The nanobody covered a patch of an antibiotic biosynthesis monooxygenase from an Acetobacteraceae bacterium, where a helical stretch runs beside a β-strand. The surface mixes hydrophobic side chains with charged and polar ones. All structures and effects on binding described here came from a predictive model, and none was measured at the bench.

Target sequence: MKQLKSRESLSMSETKIFITATITVEPKMFASLEPVLRDCADLSQKEAACLRYEVGADVQKVGRFVLSEIWENEAGFKAHLATAHFKKLGETLKKLSGVLDVIQTTPFSTMP

Starting nanobody, numbered sequentially along the chain: EVQLVESGGGLVQAGGSLRLSCVASGIGSDLFFMAWYRQPPGNERDWVATIIAGFGFYADSVKGRFTVSRDNAKNTLYLQMNSLEPEDTATYYCWDQFKRIWGQGTLVTVSS

Modelled complex:
Amino acid sequence: MKQLKSRESLSMSETKIFITATITVEPKMFASLEPVLRDCADLSQKEAACLRYEVGADVQKVGRFVLSEIWENEAGFKAHLATAHFKKLGETLKKLSGVLDVIQTTPFSTMP
Amino acid sequence: EVQLVESGGGLVQAGGSLRLSCVASGIGSDLFFMAWYRQPPGNERDWVATIIAGFGFYADSVKGRFTVSRDNAKNTLYLQMNSLEPEDTATYYCWDQFKRIWGQGTLVTVSS
């Protein structure tokens, strides 16, 4: 049974936002993407609402990257998406014909 | 409180185009993190496209043919579908990721 309490109200706008994203570019575009992606990660980790921002390169597929993110709440994730460093990443992916796939998850250990 | 209503579906010949609309109503709707899904007859719902902060991302099967966009003044999400193929036949749904709500769907039938 899910229960909302006055001192601890669980709403979608107040819960942490867990993001797993993948970025894929042609292998030849790696050098063009990598500095932009590093800059985006560095700046994202400094955002007040950022609880985690980690990027890994897929060891089996050159040009594929996996991002693991946790944001404090919905407002924090929206603020992230409005930053210059996110917009630069988005523009770069468009120029490189890259693919960004974003999945929001609910962690198993998190109460609903 | 937030409602999503799709429209613009119909019968079209292969090679044709359609523009779907998803009108959001209700307090708190901002079209910030939205997606289009489709459910072919007798099959599961498949992801088609996502729009995040004005950037569109696409499934491989529709990339280059479909474009997602939004008009914030009209609270409307669009899916422009070009070069339609019979395999695009499906009921199309819009999805609001933050509110976790679906629209009612609009049927697209592509004849050969």
């Amino acid at each position: 049974m899910k229960q909302l309490k006055s001192r601890e109200s669980l709403s979608m706008s107040e819960t942490k936002i867990f993001i797993t994203a993948t970025i894929t570019v042609e292998p030849k575009m790696f050098a063009s993407l990598e500095p932009v992606l590093r800059d985006c990660a560095d700046l994202s980790q400094k955002e007040a609402a950022c609880l985690r921002y980690e990027v890994g390169a897929d060891v089996q597929k050159v040009g594929r990257f996996v991002l693991s993110e946790i944001w404090e709440n919905e407002a924090g994730f929206k603020a992230h998406l409005a930053t210059a460093h996110f917009k630069k990443l988005g523009e770069t992916l468009k120029k490189l014909s890259g693919v960004l796939d974003v999945i929001q998850t609910t962690p198993f250990s998190t109460m609903p | 409180e937030v409602q999503l209503v799709e429209s613009g579906g119909g019968l079209v010949q292969a090679g044709g185009s359609l523009r779907l609309s998803c009108v959001a109503s209700g307090i708190g709707s901002d079209l910030f993190f939205m997606a289009w899904y489709r459910q072919p007859p007798g099959n599961e719902r498949d992801w088609v496209a996502t729009i995040i902060a004005g950037f569109g991302f696409y499934a491989d099967s529709v990339k280059g043919r479909f474009t997602v966009s939004r008009d914030n003044a009209k609270n409307t999400l669009y899916l422009q579908m070009n070069s339609l193929e019979p395999e695009d036949t499906a009921t199309y749904y819009c999805w609001d990721q933050f509110k976790r709500i679906w629209g009612q769907g609009t049927l697209v039938t592509v004849s050969s």

At the start, the binder's CDR1 (D30, F32, F33) faced target F77, K78, L81 and V102. Its CDR2 (I52, A53, F55, F57) covered target L81, the F86 to E91 stretch, L100 and V102. In CDR3, Q97 met target Q104, and F98 met target E74, F77 and K78. Each design was compared with its parent, the best design up to that point.

## Design 1: D30Y

The D30Y variant was predicted to bind far more weakly than the parent. Binder D30 had formed a salt bridge with target K78, and with tyrosine there the model could not place the binder reliably. Losing the negative charge is a plausible cause, as is the ring's bulk.

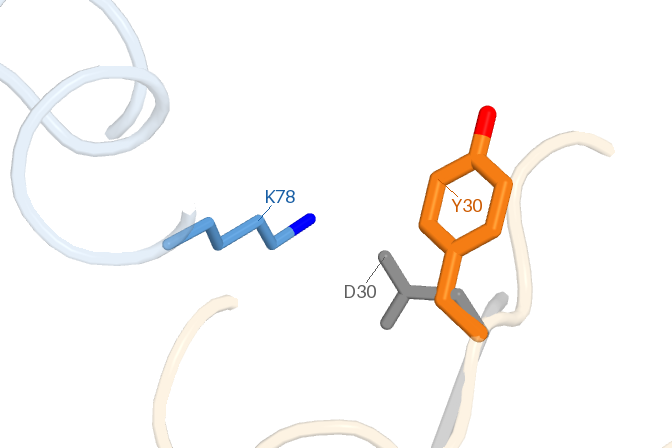
D30Y is overlaid on the parent's pose near target K78, with the old side chain gray, the new one orange and target residues blue. In every panel, a dashed line is a polar contact in that particular model; the discussion ignores those that don't recur across predictions.

## Design 2: F32G and F98Y

Predicted binding under F32G and F98Y was severely impaired. Binder F32 had rested on target K78 and L81, and binder F98 on target E74, F77 and K78. The variant had no trustworthy pose. Glycine could have loosened CDR1, or the new hydroxyl could have fitted poorly, but the two mutations were not separated.

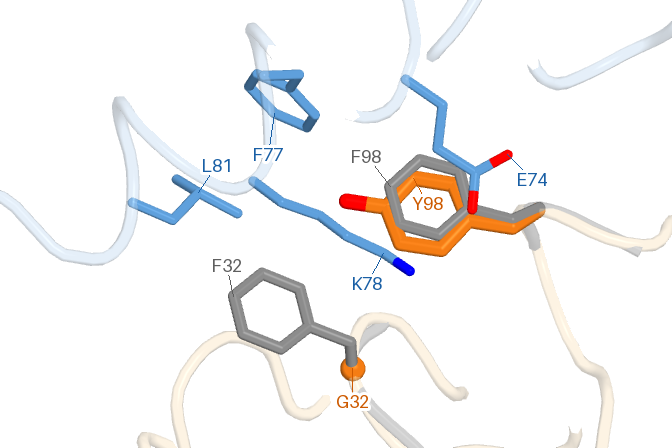
F32G and F98Y are overlaid on the parent's pose beside target E74, F77, K78 and L81.

## Design 3: F55W

F55W yielded a binder modelled as roughly equivalent to the parent, which was retained. Binder F55 had lain across target F86, K87, G90 and E91. Tryptophan kept only F86 and G90, and binder A53 left target L81. Glycine leaves an open spot on a helix, which either flat ring could plausibly cover.

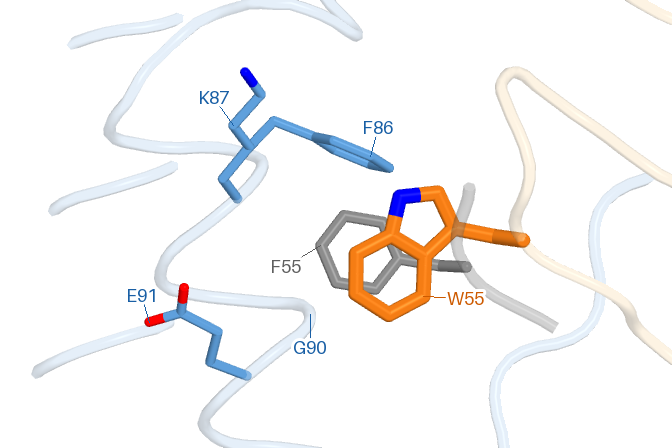
F55W is shown with target F86, K87, G90 and E91.

## Design 4: D30E and F57Y

For D30E with F57Y, the computed verdict was a large loss. The parent's D30 had paired with target K78 and its F57 had touched target L100, but the variant's placement was uncertain. Both mutations look conservative, yet a longer acid or a hydroxyl near a hydrophobic surface could each have been responsible.

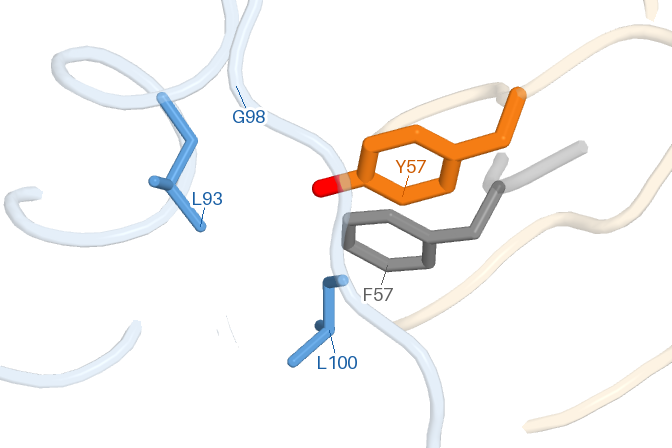
F57Y is shown with target L93, G98 and L100.

## Design 5: F33I

Once the binder took on F33I, its predicted engagement with the target was greatly enhanced. Binder F33 had contacted target F77 and V102, whereas isoleucine kept only F77. Elsewhere, binder I52 gained target L100, F57 gained target V99, and Q97 hydrogen-bonded to the backbone of target V102. The smaller side chain may have let the binder settle closer to the strand. This design became the parent.

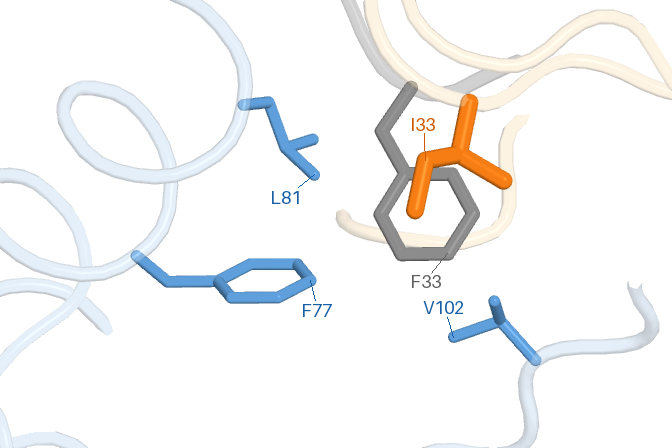
F33I is shown with target F77, L81 and V102.

## Design 6: Q97F and I101V

There was reason to expect that Q97F with I101V made binding stronger. Binder Q97's hydrogen bond to target V102 gave way to a ring that packed against target I19, F77, V102 and Q104, with a backbone hydrogen bond to Q104. Binder R100 also bonded to Q104, and W47 reached target V99.

Binder position 101 had no lasting contact before or after. That points toward the ring, although the mutations were not tested apart. Both were carried forward.

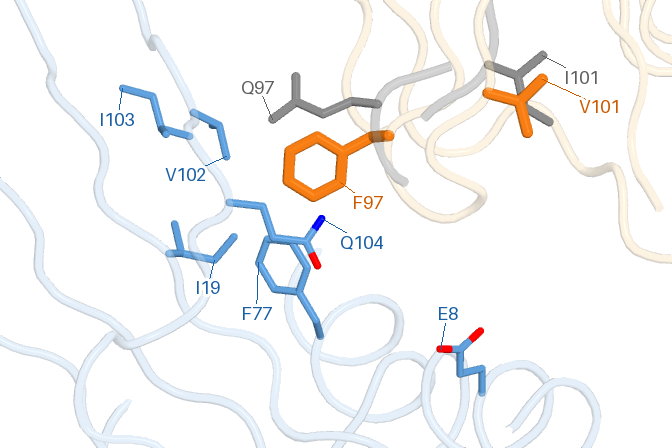
Q97F and I101V are shown with target E8, I19, F77, V102, I103 and Q104.

## Design 7: F32E

Against the parent, the F32E variant was predicted to bind more tightly. Binder F32 had leaned on target K78 and L81, while glutamate only grazed L81, and binder W47 lost target V99. These contacts do not explain the gain. A negative charge near K78 might have helped, though no new salt bridge appeared. F32E joined the parent.

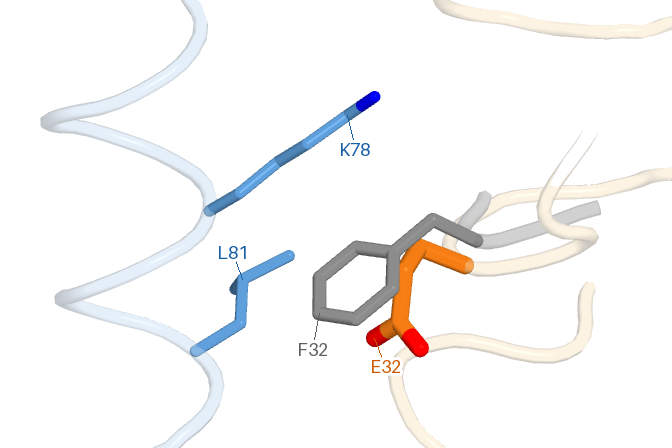
F32E is shown with target K78 and L81.

## Design 8: F55M

Modelled binding under F55M was sharply impaired. Methionine kept target F86 and G90 but lost K87 and E91. Binder I33 lost target F77 and L81, and I52 lost target V102. New contacts from binder W47, K63 and F97 did not compensate. Tryptophan had been tolerated at 55 with the same partners as methionine, suggesting that a rigid, flat ring mattered.

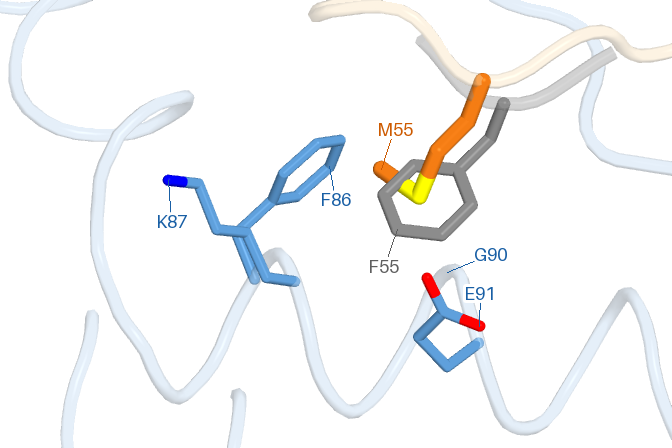
F55M is shown with target F86, K87, G90 and E91.

## Design 9: I52L and A53V

I52L and A53V together yielded a much looser binder in the prediction. Binder I52 had touched target F86, L100 and V102, and leucine gave up L100. Binder A53 had brushed target L81 and F86, whereas valine pressed on L81. Either change in shape might have upset the fit of CDR2.

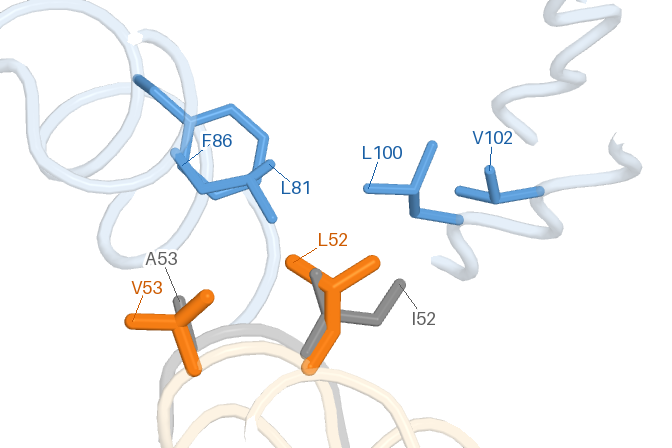
I52L and A53V are shown with target L81, F86, L100 and V102.

## Design 10: I33L

The computed verdict on I33L was neutral, so isoleucine stayed. Binder I33 by now sat against target F77 and L81, while leucine only skimmed F77 and V102. Binder I52 lost V102, but D30 gained packing on target K78, and A53 on L81 and F86. Position 33 seemed to suit a medium-sized aliphatic residue, whatever its branching.

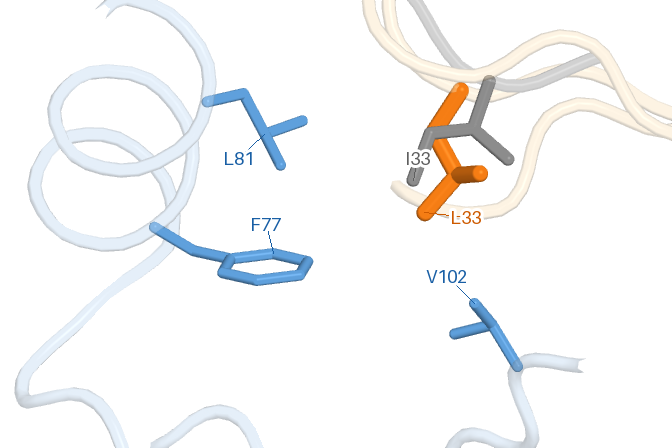
I33L is shown with target F77, L81 and V102.

## Design 11: F98L

With F98L, the binder's engagement was expected to be preserved. Leucine kept F98's partners, target E74, F77 and K78, and added target I17. Binder A53 gained target F86 and R100 gained target M12, while I52 lost V102. A hydrophobic side chain apparently sufficed here without a ring. The parent kept F98.

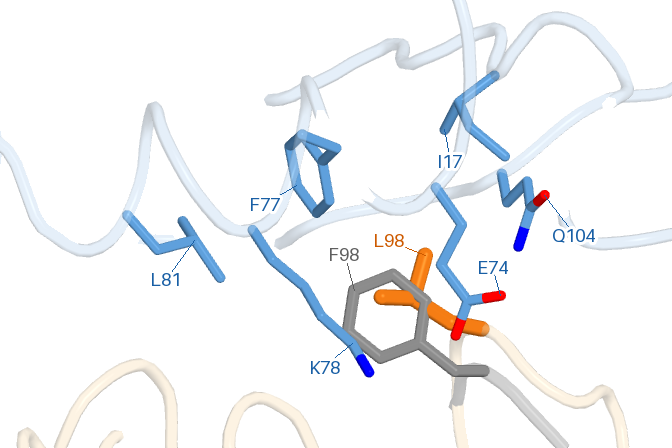
F98L is shown with target I17, E74, F77, K78, L81 and Q104.

## Design 12: F97T and R100V

The model gave reason to expect that F97T with R100V made binding far weaker. Binder F97 had spread over target I19, V102, I103 and Q104, but threonine offered only a backbone hydrogen bond to Q104. Valine lost R100's hydrogen bond and scarcely reached Q104. Binder F98 picked up target I17 and Q104, which evidently could not offset the combined losses.

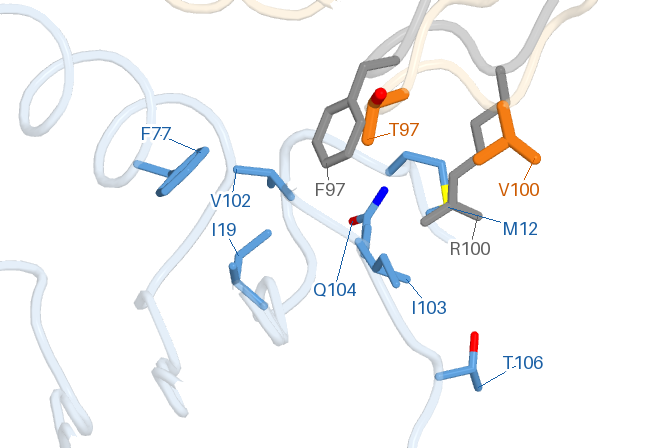
F97T and R100V are shown with target M12, I19, F77, V102, I103, Q104 and T106.

## Design 13: I52M

The I52M variant was predicted to bind more weakly than the parent. Methionine kept I52's contacts with target F86, L100 and V102 and even added L81, so the contacts alone do not account for the drop. A flexible chain may cost more to immobilize than compact isoleucine.

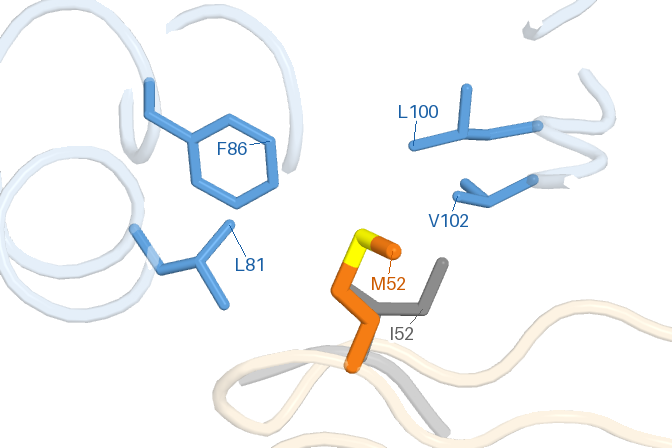
I52M is shown with target L81, F86, L100 and V102.

## Design 14: F97L

Computed binding under F97L was impaired. Leucine lost target I19 and I103 and met V102 and Q104 only lightly, and binder R100 lost its bond to Q104. Added contacts from binder D30, A53 and F98 did not make up for this. This single mutation suggested that position 97 needed the ring's breadth as well as its hydrophobicity.

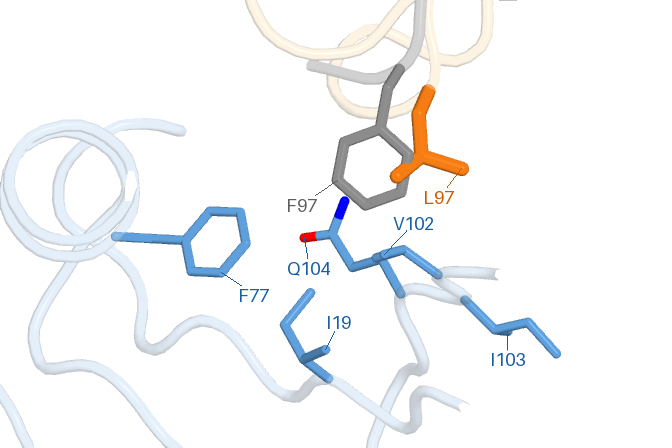
F97L is shown with target I19, F77, V102, I103 and Q104.

## Design 15: R100Q

R100Q yielded a binder predicted to match the parent, which was kept. Binder R100's hydrogen bond to target Q104 dwindled to a faint touch. That bond therefore seemed dispensable, which hints that F97T was the costlier mutation in design 12, though valine at 100 was never tried alone.

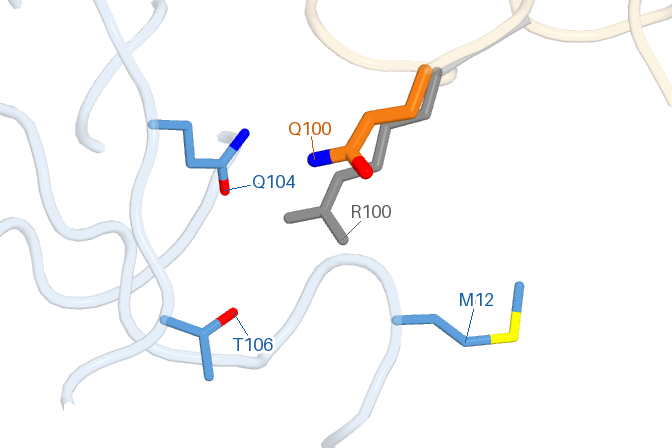
R100Q is shown with target M12, Q104 and T106.

## Design 16: F55S

The modelled verdict on F55S was a heavy loss. Where binder F55 had covered target F86, K87, G90 and E91, serine made no persistent contact. It was probably too small and polar to stand in for a ring against this helix.

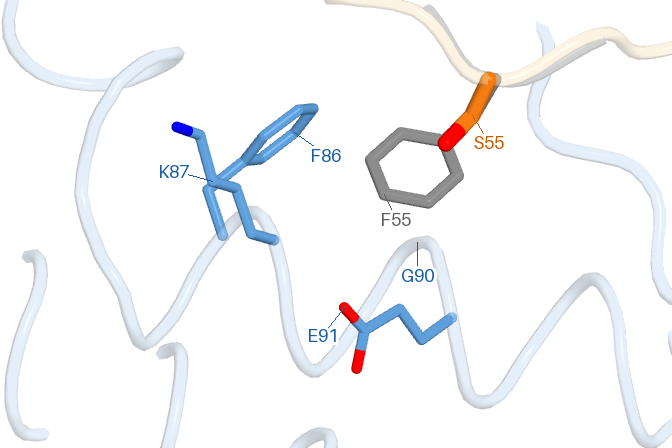
F55S is shown with target F86, K87, G90 and E91.

## Design 17: Y58F and F98W

When the binder took on Y58F and F98W, its predicted engagement was impaired. Binder position 58 just grazed target V99 in both forms. Tryptophan at 98 kept target E74, F77 and K78 and added I17, but binder I33 lost F77. The larger ring may have crowded that site, although Y58F could also have contributed.

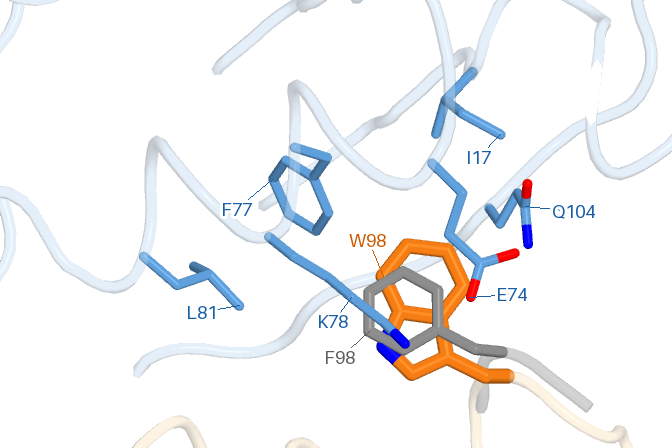
F98W is shown with target I17, E74, F77, K78, L81 and Q104.

## Design 18: F98N

There was reason to expect that F98N made binding much weaker. Binder F98 had packed against target E74, F77 and K78, and with asparagine no dependable pose emerged. Since similarly sized leucine had been tolerated, polarity was the likely problem.

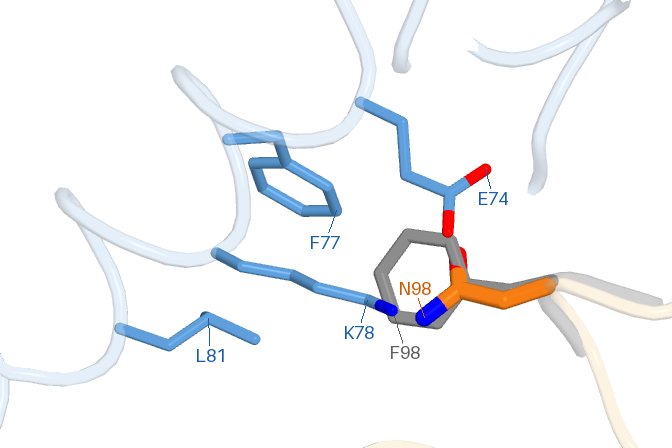
F98N is overlaid on the parent's pose beside target E74, F77, K78 and L81.

## What the predictions favored

The best design overall was design 7, carrying F32E, F33I, Q97F and I101V. It was predicted to bind far better than the starting nanobody, with a confidently modelled interface.

Final sequence: EVQLVESGGGLVQAGGSLRLSCVASGIGSDLEIMAWYRQPPGNERDWVATIIAGFGFYADSVKGRFTVSRDNAKNTLYLQMNSLEPEDTATYYCWDFFKRVWGQGTLVTVSS

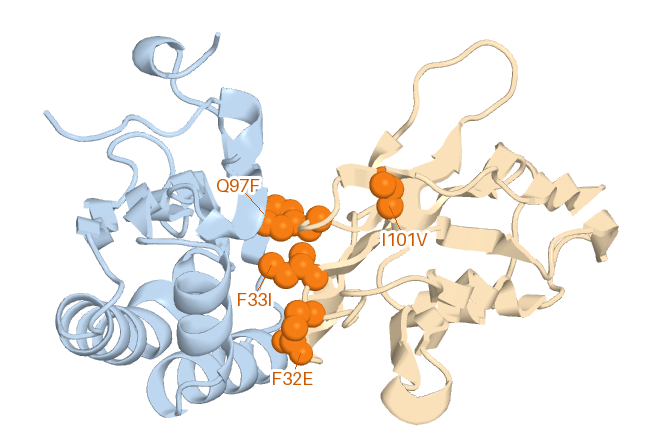
The final complex is shown with the target pale blue, the binder pale orange and the side chains that differ from the start as orange spheres.

The predictions favored a largely hydrophobic binding face with closely matched shapes. Binder position 55 needed an aromatic ring over target F86 and G90, and position 97 did best with phenylalanine against target I19, V102, I103 and Q104. Position 98 accepted phenylalanine or leucine beside target F77. Position 33 preferred isoleucine or leucine near that same residue, and position 52 did best with isoleucine among target F86, L100 and V102. Binder F57 covered target L93, V99 and L100, though it was never varied alone.

Among the polar positions, the models favored keeping binder D30 opposite target K78 and placing glutamate at 32, while position 100 accepted arginine or glutamine. They argued against tyrosine at 30, a ring at 33, methionine at 52 or 55, smaller side chains at 97, and small polar residues at 55 or 98.